User: The target is the bacterial molybdopterin synthase catalytic subunit.

Target sequence: MAYMDLIEFAARLREKAGSDTGMILIHNGIVRNSSRDGRPVKSIEVKVDRGKLSRVLTDARKLTGITAAEAEIQEGRLGVGEDIMLLGIAGSTREHVITALASTLDRIKKEVTRKQEFSN

Starting minibinder: MDDDEEFDVDELIEAIFEFLGFDDEDEDDAIAVAFRDDDEDVEKLIKKLKKRFPNAKVSWRRYGDWIILYIWLFN

Predicted complex (target, then binder):
């Protein structure tokens, strides 16, 4: 099920990346199922600052070796197993892509999204 | 450094898992890696993934001339 959105997302990212792309890496954030400790997770509420998202992605596209950066982040109430986000980075070398994905994801979680978990 | 490993896909996946450090308490993380279709590379990669990360869940699909690996990592 998650792969249908992922495939379309990857195709769009590849189109923007161009011929110098050696790698595409996509992070898929998913609402956690029941915890490993037995704590139930029913849903989360996600809020997204769209202005900051645009800025974060613009910065990602400027990183060394990066040929495309895109994200889709869902806003509102999300249930277990639903996708929260897709973040895709395309670039010329794996080291640049991995580094860019890690730093961009961190910025998204700290600056762009706010999440609240509901266990009932 | 990175100039010798452009076609060693199994080391690439290992680096991704070790570098990103999936420890988020409120979400599961999955990684998709997209690359051009190569029958031998796919089979070798899946074997190495299952051997190296026995707790990781791996699925894959072919789409056009691309292979997409979906790797679900459990912490």
């Amino acid at each position: 099920m998650a792969y249908m959105d992922l495939i379309e997302f990857a195709a769009r990212l590849r189109e923007k990346a161009g011929s110098d792309t050696g790698m595409i890496l996509i992070h898929n954030g998913i609402v956690r199922n029941s915890s490993r400790d037995g704590r139930p997770v029913k849903s989360i509420e996600v809020k997204v600052d769209r202005g900051k998202l645009s800025r974060v992605l613009t910065d990602a596209r400027k990183l060394t070796g990066i040929t495309a950066a895109e994200a889709e982040i869902q806003e509102g109430r999300l249930g277990v197993g639903e996708d929260i986000m897709l973040l895709g980075i395309a670039g010329s070398t794996r080291e640049h892509v991995i580094t860019a994905l890690a730093s961009t994801l961190d910025r998204i979680k700290k600056e762009v999204t706010r999440k609240q978990e509901f266990s009932n | 450094m990175d100039d010798d490993e452009e076609f060693d896909v199994d080391e690439l996946i290992e680096a991704i898992f070790e570098f990103l450090g999936f420890d988020d308490e409120d979400e599961d993380d999955a990684i998709a890696v997209a690359f051009r279709d190569d029958d031998e590379d796919v089979e070798k990669l899946i074997k190495k993934l299952k051997k190296r990360f026995p707790n990781a869940k791996v699925s894959w699909r072919r789409y056009g001339d691309w292979i997409i690996l979906y790797i679900w990592l459990f912490n």

Reply: All structures and binding effects here are predictions from assessing modelled interfaces, not measurements.

User: Binder Ile68, on strand 3, contacts target Ile7. What does Ile68Met do?

Reply: Predicted affinity increases, making this mutant the incumbent. Met68 contacts target Ala10 instead, and its flexible, unbranched chain may fit that helix better.

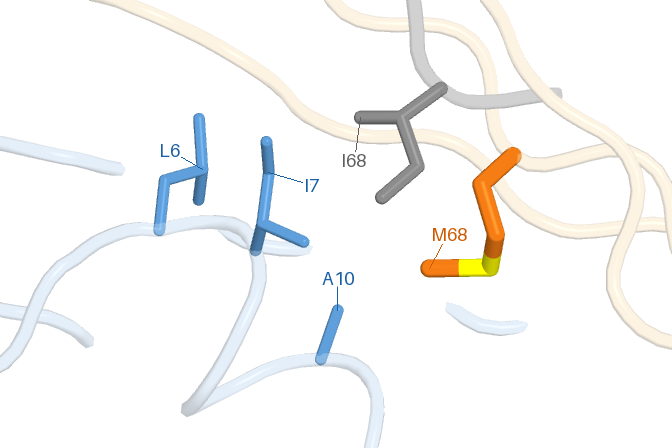
Ile68Met near target Leu6, Ile7 and Ala10, with old side chains gray, new ones orange and target residues blue. Only one of the repeated predictions is pictured each time, with dashes for its possible hydrogen bonds; the text goes by what most predictions agree on, which may be fewer bonds.

User: And Glu6Trp? This binder residue in helix 1 only grazes target Arg94.

Reply: Predicted affinity is essentially unchanged, so the incumbent stays. Trp6 finds no lasting partner, suggesting the position contributes little.

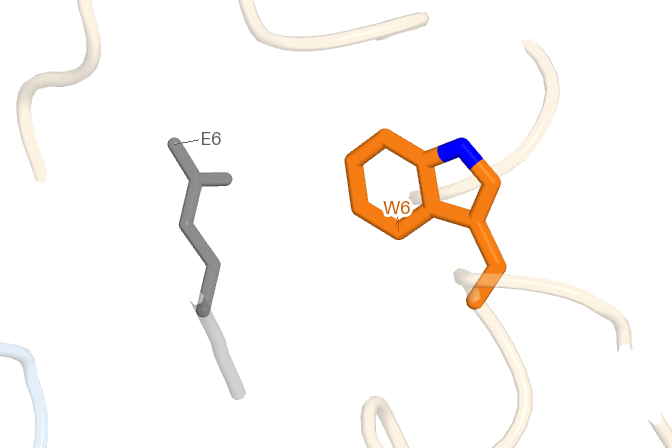
Glu6Trp, with the old binder overlaid on the new pose.

User: What about Phe19Met/Glu27Lys/Trp66Lys/Met68Phe? Binder Phe19 contacts target Ile98 and Ala102; Glu27 contacts Ile84 and bridges to Lys109 and Lys115; Trp66 covers Arg14, Thr21, Gly22 and Ile24; Met68 meets Ala10.

Reply: Predicted affinity decreases sharply. The mutant cannot be placed reliably, so its contacts are unknown. Lysines facing positive target residues could contribute, but no mutation is isolated.

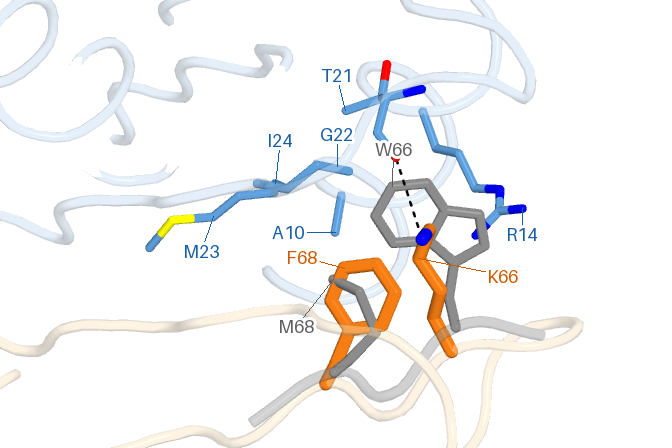
Trp66Lys/Met68Phe near target Ala10, Arg14 and Thr21 through Ile24.

User: On binder strand 1, Ala34 touches target Ile24 and hydrogen-bonds to it through the backbone. How does Ala34Ile fare?

Reply: It increases predicted affinity and is kept. Ile34 preserves both interactions and reaches target Ile26. A branched hydrophobic residue suits a strand and probably fills space alanine left empty.

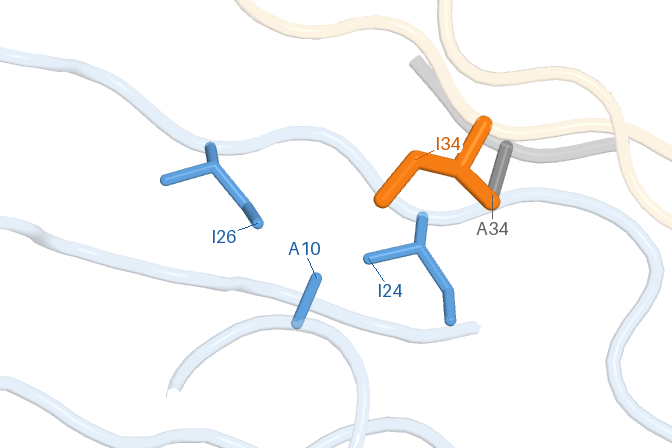
Ala34Ile near target Ala10, Ile24 and Ile26.

User: Consider Asp28Asn/Phe35Leu/Tyr63Phe. Binder Asp28 has a backbone bond to target Ile30 and a salt bridge to Arg32, Phe35 brushes Gly22, and Tyr63 rests against Arg14.

Reply: Predicted affinity increases, and all three carry forward. Asn28 loses the salt bridge but keeps the backbone bond. Leu35 meets target Met23, while Phe63 adds Ala10 and Ala11. Better nonpolar packing may explain the gain, though the credit cannot be divided.

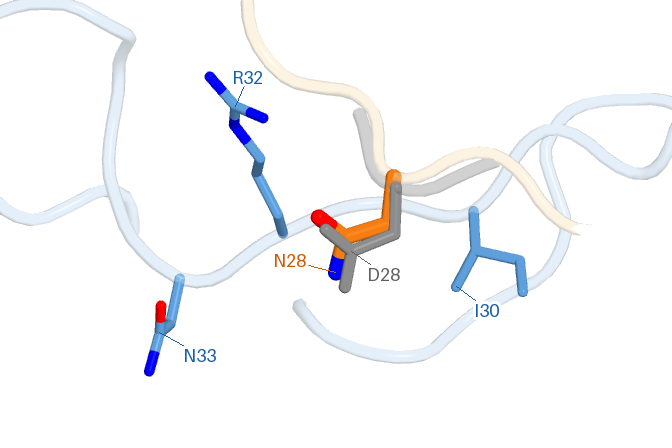
Asp28Asn near target Ile30, Arg32 and Asn33.

User: What happens with Asp26His/Asp29Thr/Ala30Lys/Trp66Leu? Binder Asp26 sits near the like-charged target Glu117, Asp29 contacts His27, Ala30 pairs with the Asn28 backbone, and Trp66 covers Thr21 and Gly22.

Reply: The combination decreases predicted affinity. His26 gains a backbone bond to target Arg32 and meets Lys115 and Glu117, Thr29 keeps His27, and Lys30 leans against Asn28 and Ile30. Leu66 contacts only Arg14, so lost coverage there is one possible cause.

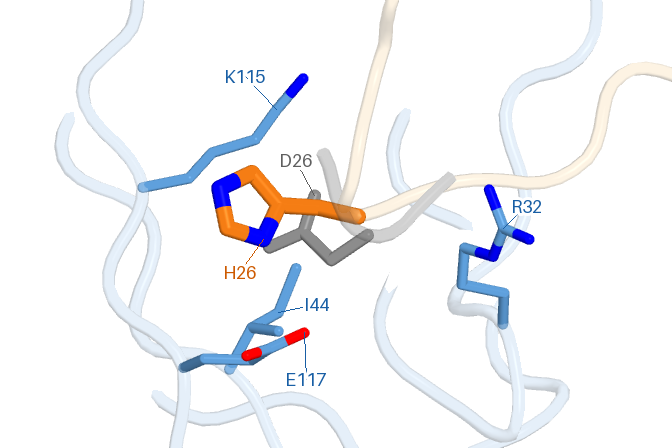
Asp26His near target Arg32, Lys115 and Glu117.

User: And Trp66Leu alone, replacing the binder ring over target Thr21 and Gly22?

Reply: Predicted affinity decreases here too. Leucine again trades those contacts for Arg14, and seems too small to span the surface tryptophan covers.

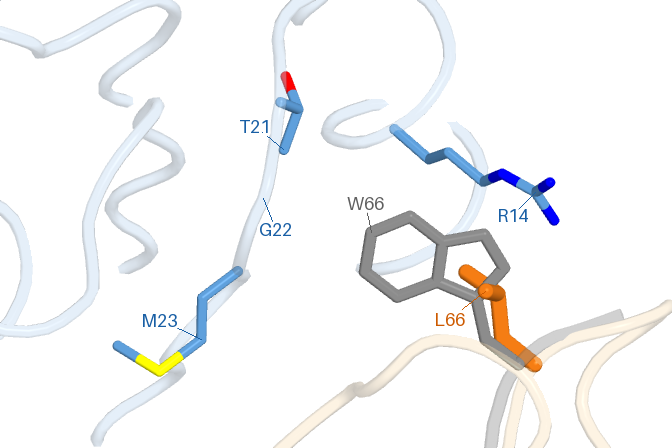
Trp66Leu near target Arg14, Thr21, Gly22 and Met23.

User: Binder Ala30, on strand 1, shares a backbone bond with target Asn28. What does Ala30Trp do?

Reply: It brings a large decrease in predicted affinity. The bond survives and the ring touches target Ile30. Bulk may be awkward where the strands pair, although the contacts do not show why.

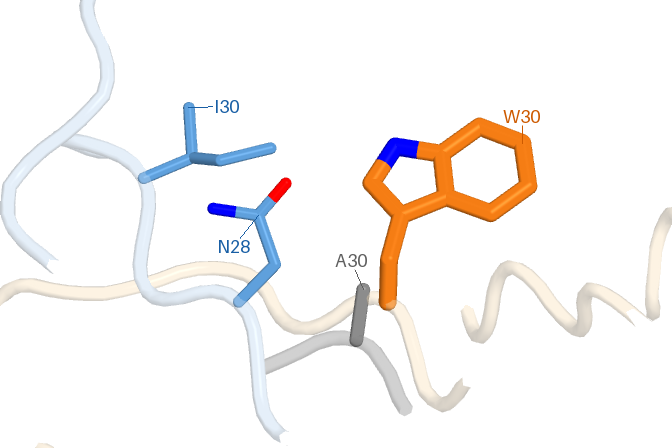
Ala30Trp near target Asn28 and Ile30.

User: How about Phe19Leu/Asp26Glu/Ala30Glu? Binder Phe19 contacts target Ile98 and Ala102, Asp26 lies near Glu117, and Ala30 pairs with Asn28.

Reply: Predicted affinity decreases. Leu19 meets target Leu25, Leu101 and Ala102, Glu26 skims Arg32, and Glu30 keeps its backbone bond while contacting Asn28 and Ile30. Enlarging position 30 is a suspect, but is not isolated here.

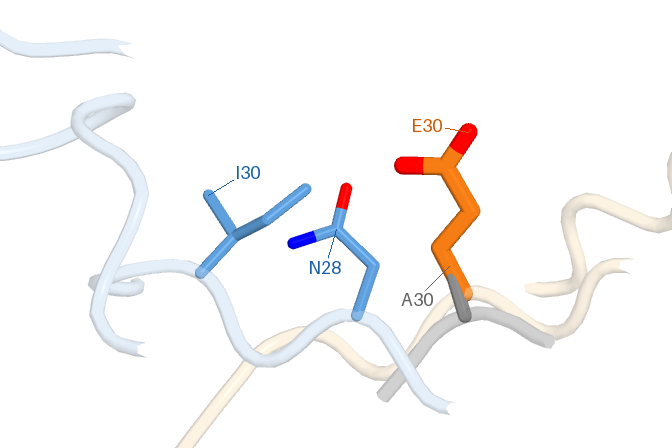
Ala30Glu near target Asn28 and Ile30.

User: Take Asp8Glu/Phe19Leu/Glu25Pro. Binder Asp8 has no stable partner, Phe19 contacts target Ile98 and Ala102, and Glu25 lies loosely by Arg32, Ser35, Arg36 and Glu117.

Reply: With an increase in predicted affinity, this becomes the incumbent. Glu8 remains unengaged, Leu19 sits against target Leu101 and Ala102, and Pro25 meets Arg36. Proline may stiffen the binder loop while leucine suits the hydrophobic helix face, but their effects are not separated.

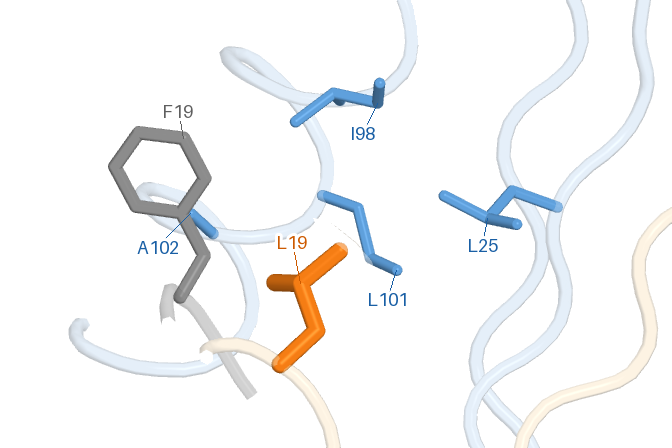
Phe19Leu near target Leu25, Ile98, Leu101 and Ala102.

User: What about Ala30Glu alone, where the binder backbone pairs with target Asn28?

Reply: Predicted affinity decreases steeply. The pairing holds, but binder Ile34 loses target Ile26, and binder Asp39 and Asp41 lose salt bridges to Arg94. A larger side chain may subtly disturb how the strand sits.

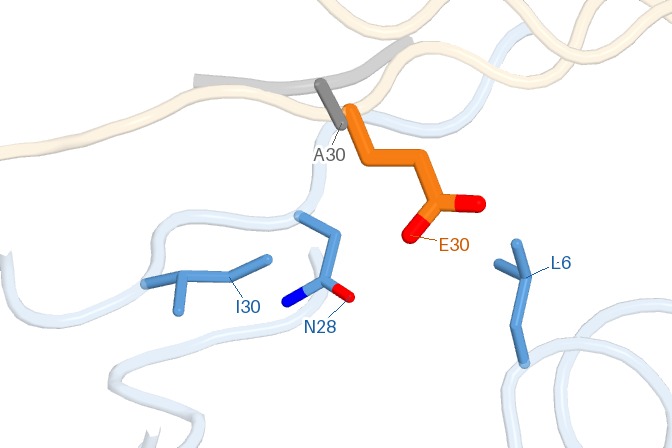
Ala30Glu near target Leu6, Asn28 and Ile30.

User: And Asp2Ser/Asp29Ile/Asn75Arg? Binder Asp2 has no lasting contact, Asp29 touches target His27, and Asn75 grazes Arg32.

Reply: The result is a decrease in predicted affinity. Ser2 stays free and Ile29 keeps His27, while Arg75 puts positive charge beside target Arg32. Repulsion is plausible, though the other mutations may matter.

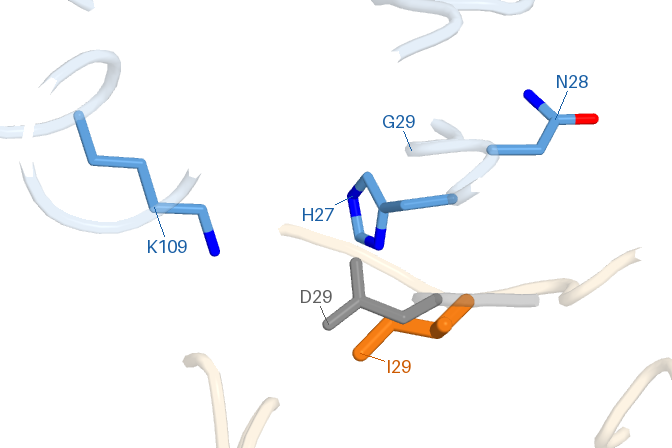
Asp29Ile near target His27, Asn28, Gly29 and Lys109.

User: What does Phe7Lys/Phe22Gly/Asp26Glu/Tyr70Lys do? Binder Phe7 is unengaged, Phe22 brushes target Arg32, Asp26 lies near Glu117, and Tyr70 contacts Leu6 and hydrogen-bonds to Asn28.

Reply: Predicted affinity increases, and all four are kept. Lys7 and Gly22 make no stable contacts, and Lys70 preserves both of tyrosine's interactions. Glu26 forms salt bridges with target Arg32, Arg36 and Lys109. Binder Asp24 also engages Arg36, though it and Glu27 lose Lys109. The loop probably matches this positive patch better, but Asp26Glu made no such bridges earlier, so it may need its companions.

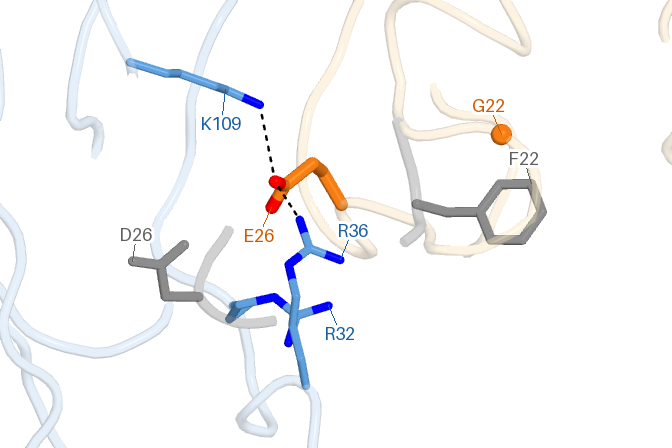
Asp26Glu/Phe22Gly near target Arg32, Arg36 and Lys109, with the old binder overlaid on the new pose.

User: Consider Asp29Ile/Trp66Leu/Asn75Arg. Binder Asp29 now hydrogen-bonds to target His27 and the Ile30 backbone and touches Gly29. Trp66 covers Arg14 and Thr21 through Met23, and Asn75 is free.

Reply: Predicted affinity decreases greatly. The pose shifts, Ile29 retains only nonbonded contact with target His27, Leu66 keeps only Arg14, and Arg75 approaches Arg32. Binder Glu26 also loses its bridge to Arg36. Lost hydrogen bonds, reduced coverage and repulsion probably add up.

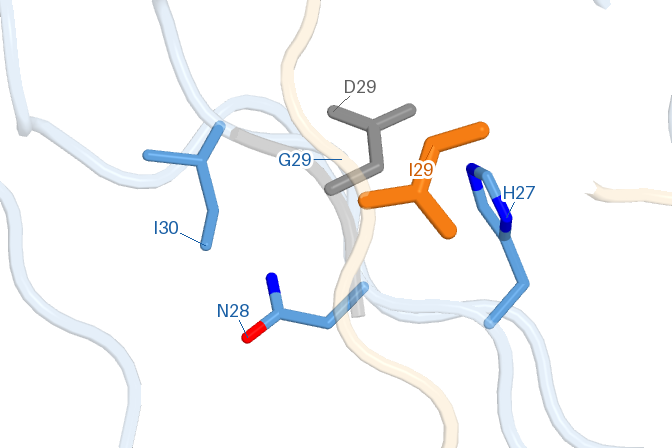
Asp29Ile near target His27 through Ile30.

User: How does Ala30Glu fare on this incumbent, at the binder's backbone pairing with target Asn28?

Reply: Once more, predicted affinity decreases. Glu30 adds no contact, binder Leu19 loses target Ala102, and binder Asp24 swaps its Arg36 salt bridge for Lys109. Since tryptophan also fared poorly, size is a likelier common cause than charge.

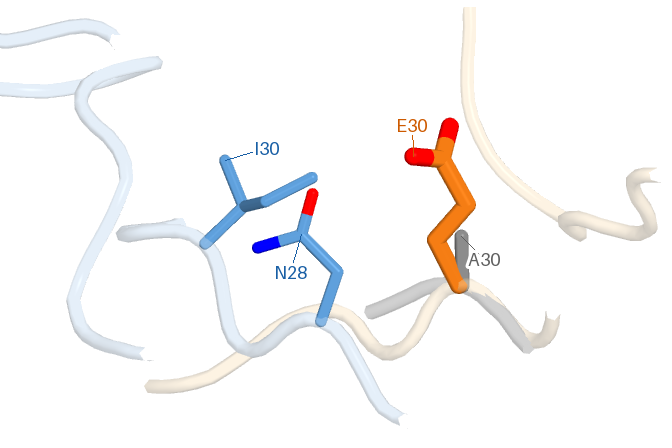
Ala30Glu near target Asn28 and Ile30.

User: And Leu12Phe/Asn28His/Trp66Asp? Binder Leu12 contacts target Met23; Asn28 touches Ile30 and hydrogen-bonds to Asn33 and the Val31 backbone; Trp66 covers Arg14 and Thr21 through Met23.

Reply: There is a large decrease in predicted affinity. Phe12 adds target Leu25, Arg94 and Ile98. His28 trades asparagine's hydrogen bonds for a backbone bond to Ile30 and contact with Arg32, while Asp66 offers only a salt bridge to Arg14. Binder Glu26 loses two salt bridges. The gains apparently cannot offset the lost ring and rearranged loop.

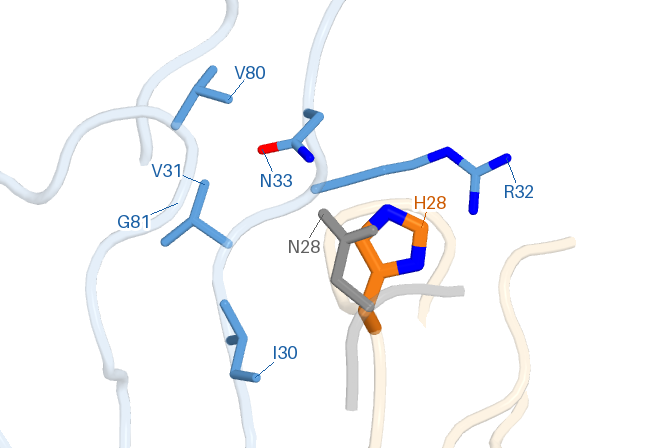
Asn28His near target Ile30 through Asn33.

User: Which design is best overall, and what does this target want?

Reply: The incumbent left by Phe7Lys/Phe22Gly/Asp26Glu/Tyr70Lys is best, with a confidently modelled interface and predicted affinity far above the start.

Its sequence: MDDDEEKEVDELIEAIFELLGGDDPEENDAIAVILRDDDEDVEKLIKKLKKRFPNAKVSWRRFGDWIMLKIWLFN

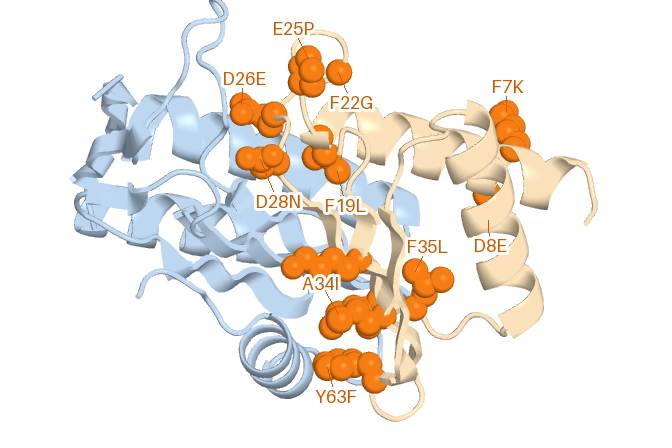
The final complex, with target pale blue, binder pale orange and mutated side chains as orange spheres.

The predictions favor a binder strand paired through Ala30, Ala32 and Ile34 with target Asn28, Ile26 and Ile24. Position 30 does best as alanine, while 34 benefits from a larger, branched hydrophobic residue.

Around that strand, they favor nonpolar side chains: binder Leu12 and Leu35 against target Met23, Leu19 against Leu101 and Ala102, and Phe63 and Met68 along the helix from Leu6 to Arg14. Binder Trp66 supplies a broad ring over target Arg14 and Thr21 through Met23.

In the binder loop, they favor acidic Asp24, Glu26 and Glu27 facing target Arg32, Arg36 and Lys109, with Asn28 and Asp29 providing hydrogen bonds, though these were never varied singly.

They argue against enlarging binder position 30 or shrinking Trp66 and, more tentatively, against removing the loop's hydrogen bonds or placing positive charge beside target Arg32.